The target was a DUF3958 family protein from Enterococcus. Its binding site was a long, mostly helical surface on which aromatic and aliphatic side chains lay among charged and polar ones. No laboratory measurements entered this work, and all structures and effects on binding were predicted by computation.

The target had the sequence: MTENIADKELELNGQLRLINEQREENYTSLRKLDESERFIQDVYAMEQHFLTDLSEVFHTSDSAQFLHDSEQEHRECKHRSFTQLEEQFEALQQEKLTLVEKENDLLDERSTMLQRKDAADEY

The starting design, a minibinder of 64 residues, was: NKKEERNKELKAILEELLKRLDKTLKFFDEYVDSHDGPTPEIKKYLKWYDKAIELIEEALKELA

A model of the two together, with the target as the first chain:
């Protein structure tokens, strides 16, 4: 009986350590994705600025059609890129919520088991 | 596996962006070769395109 309770407590503490590691990895993934999004946004902003300035320089040359098409491609690529990035953020935020729920369940289980242990020991 | 899928998608975004920037850079490199060379303004923008491409290539190496 007592050895069985000690084995269960050790198991629960191991599971809680695993959840804590998964929460840290999730946090790191969210931070790295945010850094990647900022980098990608900065590159798109620079591309837009460059295409705008080039269009003013080449508006009457054989380059005008190329730049017009490039601006269209820029908008379409940017939209697809940020749609995909938003989906990744949403998936990581859902993972975060799931890990918090699992942690709370494990903490409740350990609290209940420790209350039973205290009752048995006083007898 | 989920981390691997996320990295694959991020790599695809960066590869498409790299392809488009390289296309524009090559167009204006060819324009410069067939005309009187770049103005100071065009030279500045081509330099920034080169730098952006370099940074994207470095990011792709980290995802590999």
């Amino acid at each position: 009986m007592t050895e069985n309770i000690a084995d269960k407590e050790l198991e629960l503490n191991g599971q809680l350590r695993l959840i804590n590691e998964q929460r840290e990895e999730n946090y790191t993934s969210l931070r790295k994705l945010d850094e990647s999004e900022r980098f990608i946004q900065d590159v798109y902003a620079m591309e837009q600025h460059f295409l705008t300035d080039l269009s003013e320089v080449f508006h009457t040359s054989d380059s005008a059609q190329f730049l017009h098409d490039s601006e269209q491609e820029h908008r379409e690529c940017k939209h697809r890129s940020f749609t995909q990035l938003e989906e990744q953020f949403e998936a990581l935020q859902q993972e975060k919520l799931t890990l918090v729920e699992k942690e709370n369940d494990l903490l409740d289980e350990r609290s209940t088991m420790l209350q039973r242990k205290d009752a048995a020991d006083e007898y | 596996n989920k981390k691997e899928e996320r990295n694959k998608e991020l790599k695809a975004i960066l590869e498409e962006l790299l392809k488009r920037l390289d296309k524009t850079l090559k167009f204006f490199d060819e324009y410069v070769d067939s005309h009187d060379g770049p103005t100071p303004e065009i030279k500045k923008y081509l330099k920034w395109y080169d730098k952006a491409i370099e940074l994207i290539e470095e990011a792709l190496k980290e995802l590999a």

The binder's first helix ran along the site from target Leu92 to target Phe58, while its second helix lay against target Phe39, Met46, Phe50 and Phe58. Each variant was made from, and compared with, the best design so far, called the parent sequence.

The first variant combined Leu14Ile and Phe27Gln in the first helix, and predicted binding was much weaker. Binder Leu14 had touched target Phe39 and Ile40, whereas isoleucine reached only Ile40. Binder Phe27 had rested on target Ser63 and Phe66, and glutamine kept only Phe66. Both edits probably reduced nonpolar burial, but their shares could not be separated.

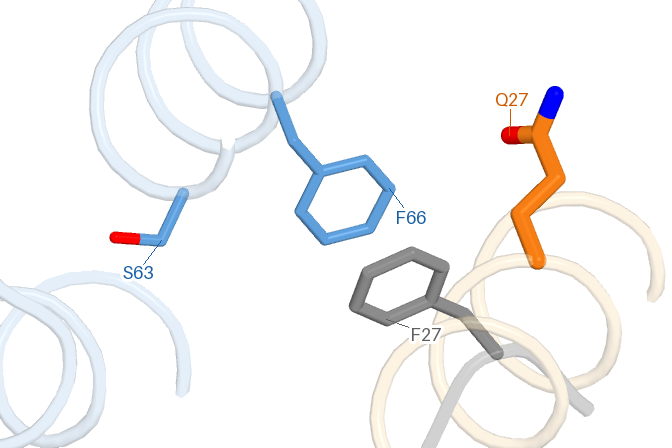
Phe27Gln is shown with the old side chain in gray, the new one in orange, and target Ser63 and Phe66 in blue. These views use one predicted model apiece and draw its polar contacts as dashes; a bond that most other predictions lack is treated as absent in the text.

Leu14Gly, made alone, was predicted to destabilize the complex greatly. With no side chain, the position lost its hold on target Phe39 and Ile40, and binder Leu10, a turn away, lost target Ser36. Glycine probably left a hydrophobic patch uncovered, and its flexibility may also have loosened the helix.

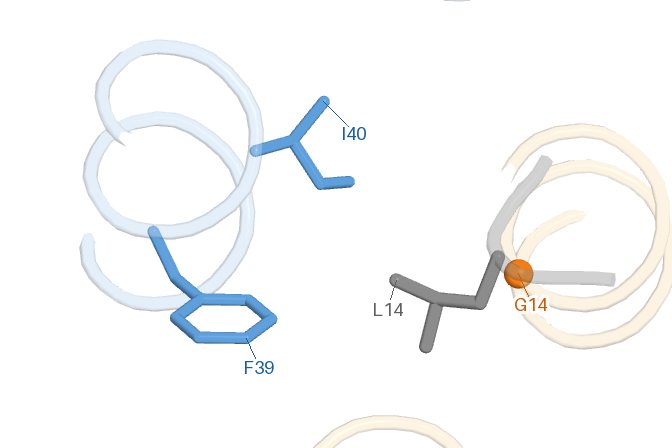
Leu14Gly is shown beside target Phe39 and Ile40.

Thr24Tyr, in the first helix, left predicted binding about the same. Threonine had touched only target Phe66. Tyrosine also reached target Phe50, Leu51 and Ser70 and formed a hydrogen bond to Glu47. However, binder Arg20, Leu21 and Phe28 each gave up a contact, which may have offset the gains. The edit was not kept.

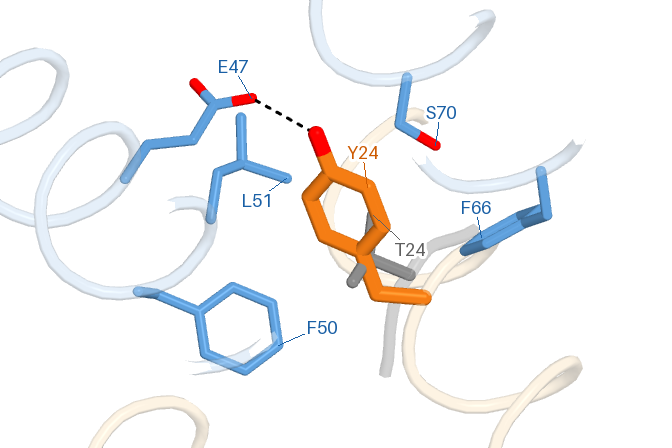
Thr24Tyr is shown among target Glu47, Phe50, Leu51, Phe66 and Ser70.

With Arg6Asn, near the start of the first helix, the modelled interface deteriorated. The long arginine side chain had lain against target Gln88 and Leu92, which asparagine only grazed. The shorter residue apparently lacked the reach for this end of the site.

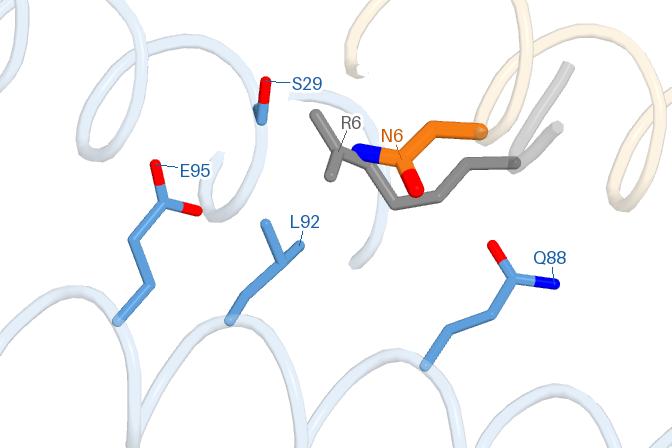
Arg6Asn is shown with target Ser29, Gln88, Leu92 and Glu95.

The pair Leu21Tyr and Phe28Arg was far inferior by the score. In the parent sequence, Leu21 met target Glu47, and Phe28 sat among target Leu54, Phe58, Phe66 and Leu67. The variant could not be placed reliably on the target, so its contacts were unknown. Introducing a charge into that hydrophobic cluster was a plausible cause, although the bulkier tyrosine may have contributed.

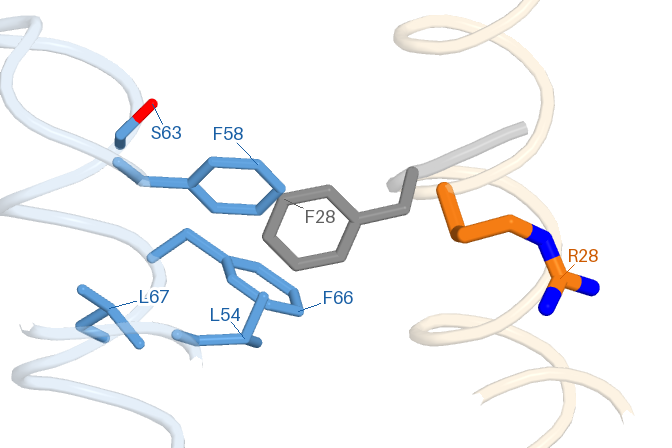
Phe28Arg is shown with target Leu54, Phe58, Phe66 and Leu67.

Glu9Lys together with Arg20Tyr had a negative predicted effect. Lysine still touched target Gln88 but lacked the glutamate's hydrogen bond to it. In the middle of the first helix, tyrosine retained the arginine's contacts with target Glu73 and Cys77 while losing His74 and the salt bridge to Glu47. A neutral ring was probably a poorer partner for this acidic region, though the pairing left that uncertain.

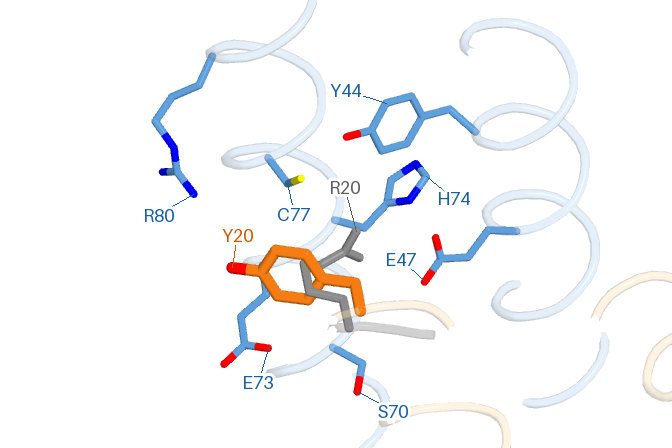
Arg20Tyr is shown near target Glu47, Glu73, His74 and Cys77.

Leu10Ile and Leu17Ile, both in the first helix, gave stronger predicted binding and were carried forward. Like the leucines before them, binder Ile10 touched target Ser36, and binder Ile17 touched target Val43 and Tyr44. Elsewhere, binder Ala59 gained target Phe39 and binder Arg20 lost target His74. The altered branching may have fitted the surface better, but the contacts did not explain the gain or assign it to either edit.

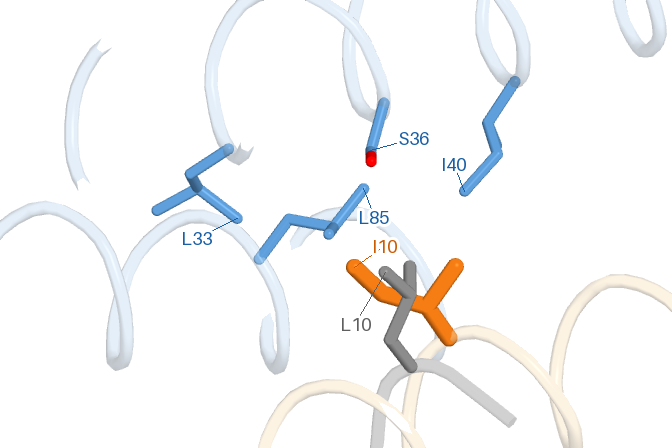
Leu10Ile is shown with target Leu33, Ser36, Ile40 and Leu85.

Phe27Leu, made in the new parent sequence, caused the modelled interface to deteriorate sharply. Leucine stayed on target Phe66 but no longer reached Ser63, and nearby binder Lys23 and Phe28 lost target Phe66 and Leu67, respectively. Hydrophobic character alone seemed insufficient to replace the broad, flat ring.

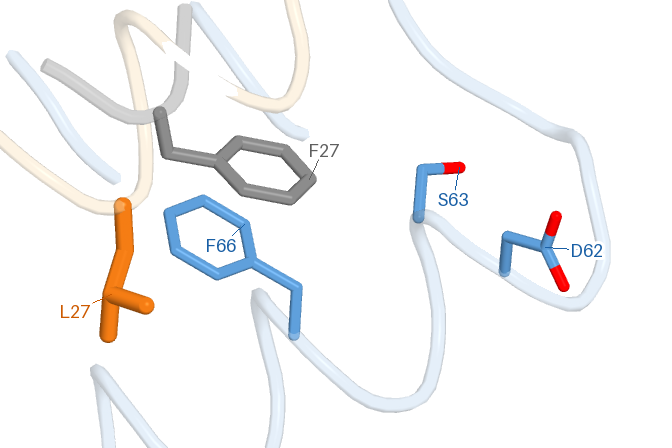
Phe27Leu is shown beside target Asp62, Ser63 and Phe66.

For Thr24Ala with Phe28Leu, the predicted effect was strongly negative. Alanine touched target Phe50 in place of Phe66. Leucine kept target Leu54 and Phe58 but fell short of Phe66 and Leu67. Both edits thus withdrew from target Phe66, probably leaving one side of the hydrophobic cluster poorly covered.

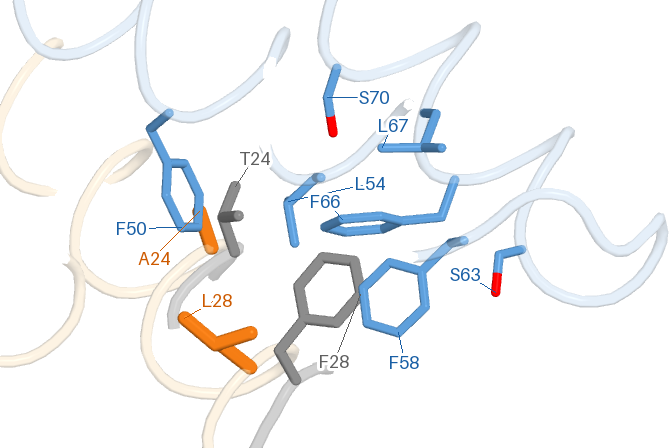
Phe28Leu and Thr24Ala are shown with target Phe50, Leu54, Phe58, Phe66 and Leu67.

Glu9Gln and Phe27Val together made predicted binding much weaker. Glutamine preserved the hydrogen bond to target Gln88, whereas valine kept target Phe66 and lost Ser63. Glutamine and leucine at binder position 27 had shown the same pattern, so removal of the ring was the likelier cause.

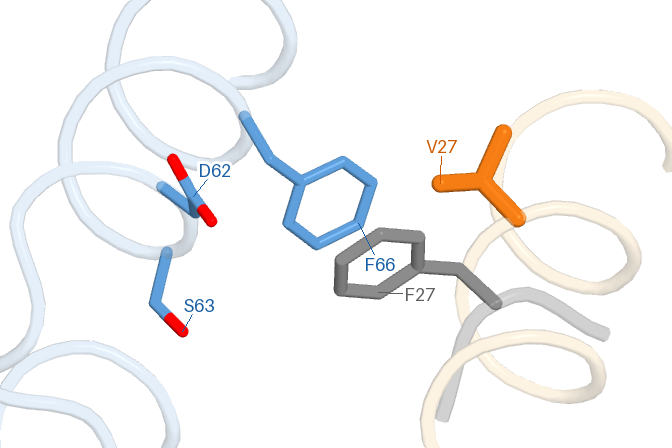
Phe27Val is shown beside target Asp62, Ser63 and Phe66.

Ala52Phe, in the second helix, was about level with the parent sequence by the score and was not retained. Alanine had touched target Met46, and phenylalanine added Val43, Glu47 and Phe50. The contacts did not reveal why this wider footprint brought no benefit.

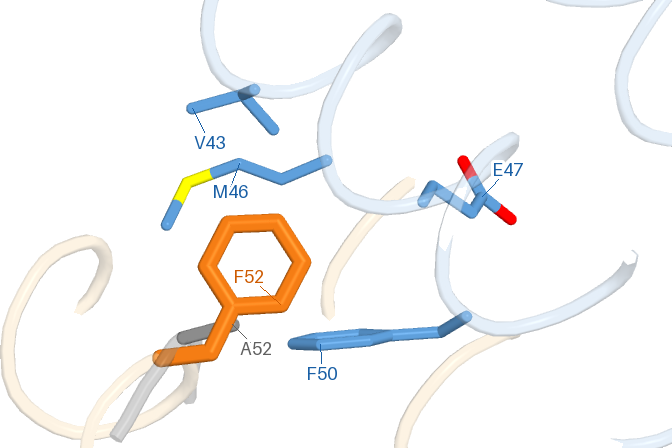
Ala52Phe is shown among target Val43, Met46, Glu47 and Phe50.

The combination of Lys2His and Glu16Tyr was predicted to destabilize the complex. Neither residue at position 2, near the binder's amino terminus, made a lasting contact with the target. At position 16, tyrosine remained against target Cys77 but could not replace the glutamate's salt bridge to target Arg80, the more probable source of the loss.

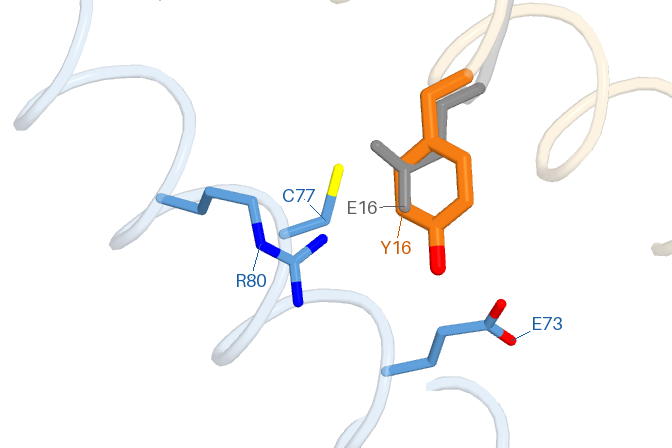
Glu16Tyr is shown with target Glu73, Cys77 and Arg80.

Arg20Thr proved far inferior by the score. Threonine formed a hydrogen bond to target Glu47 in place of the salt bridge, and it kept Glu73 but lost Cys77. Binder Lys23 and Thr24 also parted from target Phe66. As with the earlier tyrosine, the result suggested that the position needed the arginine's combination of length and positive charge.

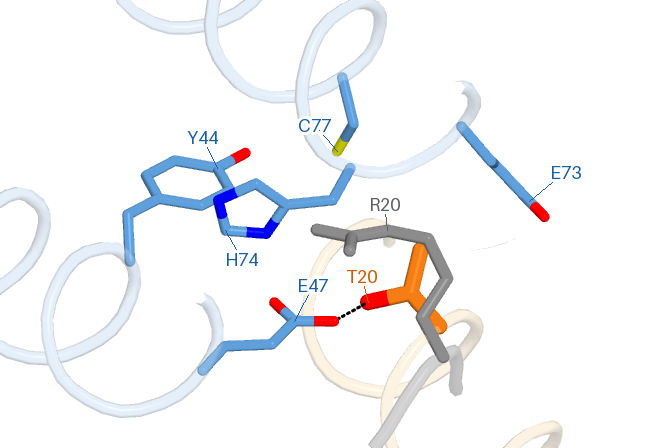
Arg20Thr is shown near target Tyr44, Glu47, Glu73, His74 and Cys77.

Glu9Lys was next paired with Tyr49Met, and the modelled interface improved, so both edits entered the parent sequence. Position 9 exchanged its hydrogen bond to target Gln88 for packing and a backbone hydrogen bond with target Gln84. In the second helix, methionine made no persistent contact where tyrosine had touched target Phe50, but binder Glu41, Lys44 and Trp48 gained target Val57, Phe50 and Val43, respectively. That helix may have settled more favorably, although neither edit could be credited alone.

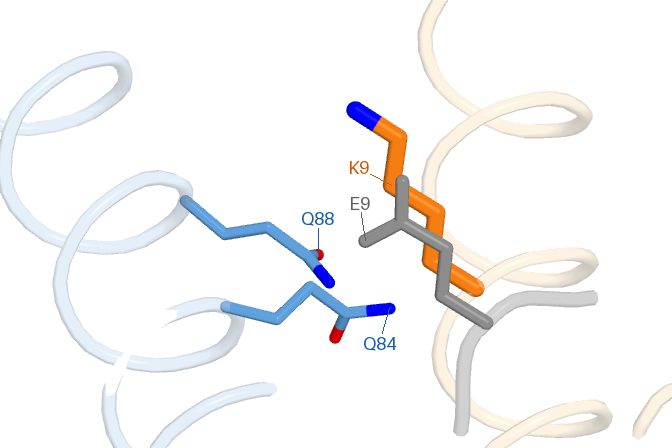
Glu9Lys is shown beside target Gln84 and Gln88.

Tyr45Ile, in the second helix, was predicted to stabilize the complex and was carried forward. Tyrosine had lain on target Phe50 and Leu54, while isoleucine lay on Asp53 and Leu54. Contacts shifted in the first helix too, where binder Ile10 took over target Ile40 from binder Leu14, and binder Lys9 lost its backbone hydrogen bond. The compact aliphatic side chain may have let the binder seat better as a whole.

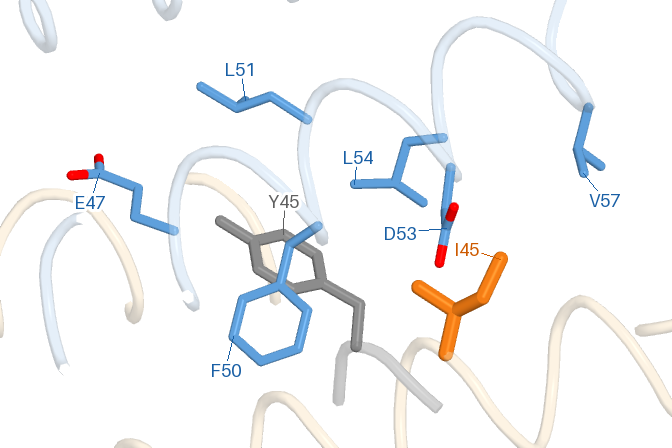
Tyr45Ile is shown with target Phe50, Asp53, Leu54 and Val57.

Glu16Tyr was then paired with Ile42Leu, and predicted binding was weaker. Tyrosine again kept target Cys77 and forfeited the salt bridge to Arg80. Early in the second helix, leucine touched target Phe58 but not Val57, whereas isoleucine had touched both. The recurrence supported a role for the salt bridge, although Glu16Tyr was not tested alone.

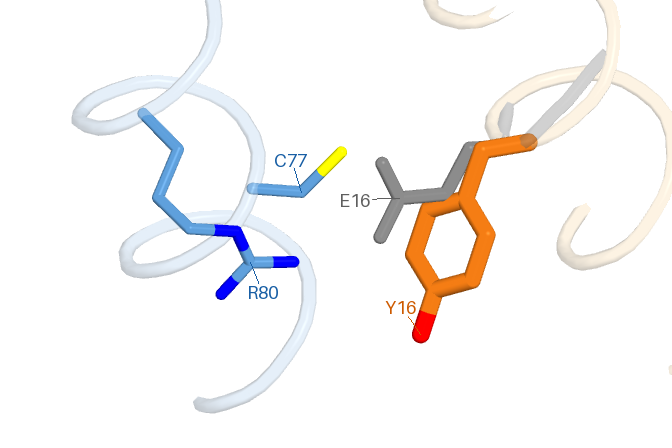
Glu16Tyr is shown beside target Cys77 and Arg80.

Trp48Ile with Leu55Ala, both in the second helix, had a negative predicted effect. Isoleucine maintained the tryptophan's contact with target Phe50, but alanine scarcely reached target Phe39, on which leucine had rested. Both replacements offered less nonpolar surface, and either could have been responsible.

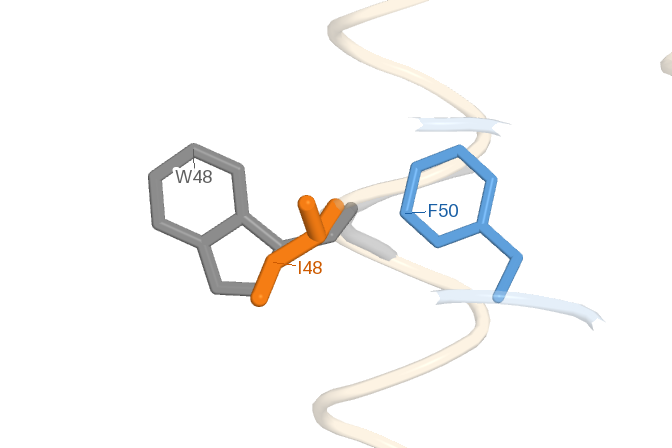
Trp48Ile is shown against target Phe50.

Arg6Gln made no appreciable difference to predicted binding and was not adopted. Arginine had formed a hydrogen bond to target Ser29 and lain against Gln88 and Leu92. Glutamine instead bonded to the backbone of target Ser29 and touched Leu33. Being one methylene longer than the asparagine tried earlier, it seemed able to find compensating contacts.

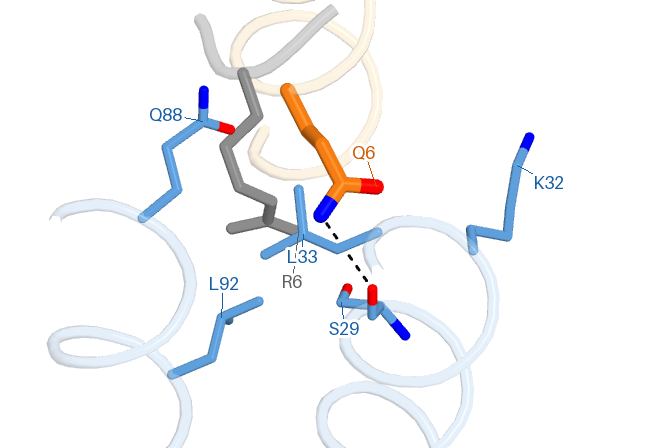
Arg6Gln is shown with target Ser29, Leu33, Gln88 and Leu92.

Leu21Glu, in the middle of the first helix, was inferior by the score. Leucine had rested against target Glu47 and Phe50. Glutamate gave up that packing and placed a negative charge close to target Glu47, where repulsion probably added to the cost.

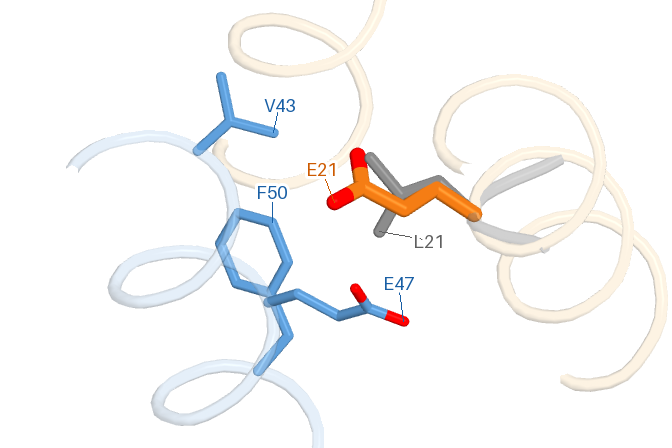
Leu21Glu is shown near target Val43, Glu47 and Phe50.

The best design overall carried Glu9Lys, Leu10Ile, Leu17Ile, Tyr45Ile and Tyr49Met. It was far superior to the starting design by the score, and its interface was predicted with confidence.

Its sequence was: NKKEERNKKIKAILEEILKRLDKTLKFFDEYVDSHDGPTPEIKKILKWMDKAIELIEEALKELA

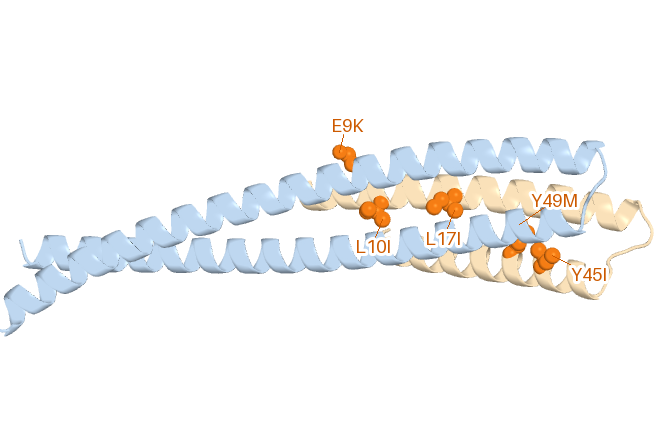
The whole final complex is shown with the target in pale blue, the binder in pale orange, and side chains that differ from the start as orange spheres.

Against this target, the predictions favored a first helix that combined hydrophobic packing with matched charges. Binder Phe27 supplied a ring against target Ser63 and Phe66, and binder Leu14 covered target Phe39. Binder Arg20 provided a long, positive partner for target Glu47, with the nonpolar binder Leu21 alongside. Paired edits suggested, less directly, keeping binder Phe28 in the cluster of target Leu54, Phe58, Phe66 and Leu67, and binder Glu16 opposite target Arg80. Binder position 6 accepted arginine or glutamine, both fairly long and polar.

The predicted gains came from isoleucine at binder position 45, isoleucines at 10 and 17 together, and lysine at 9 combined with methionine at 49. Larger aromatic residues at 24 or 52 added contacts without a computed benefit. The predictions argued against replacing the rings at 27 and 28, breaking the salt bridges at 16 and 20, cutting back to asparagine at 6 or glycine at 14, shrinking 48 and 55 together, and placing an acidic side chain at 21, next to target Glu47.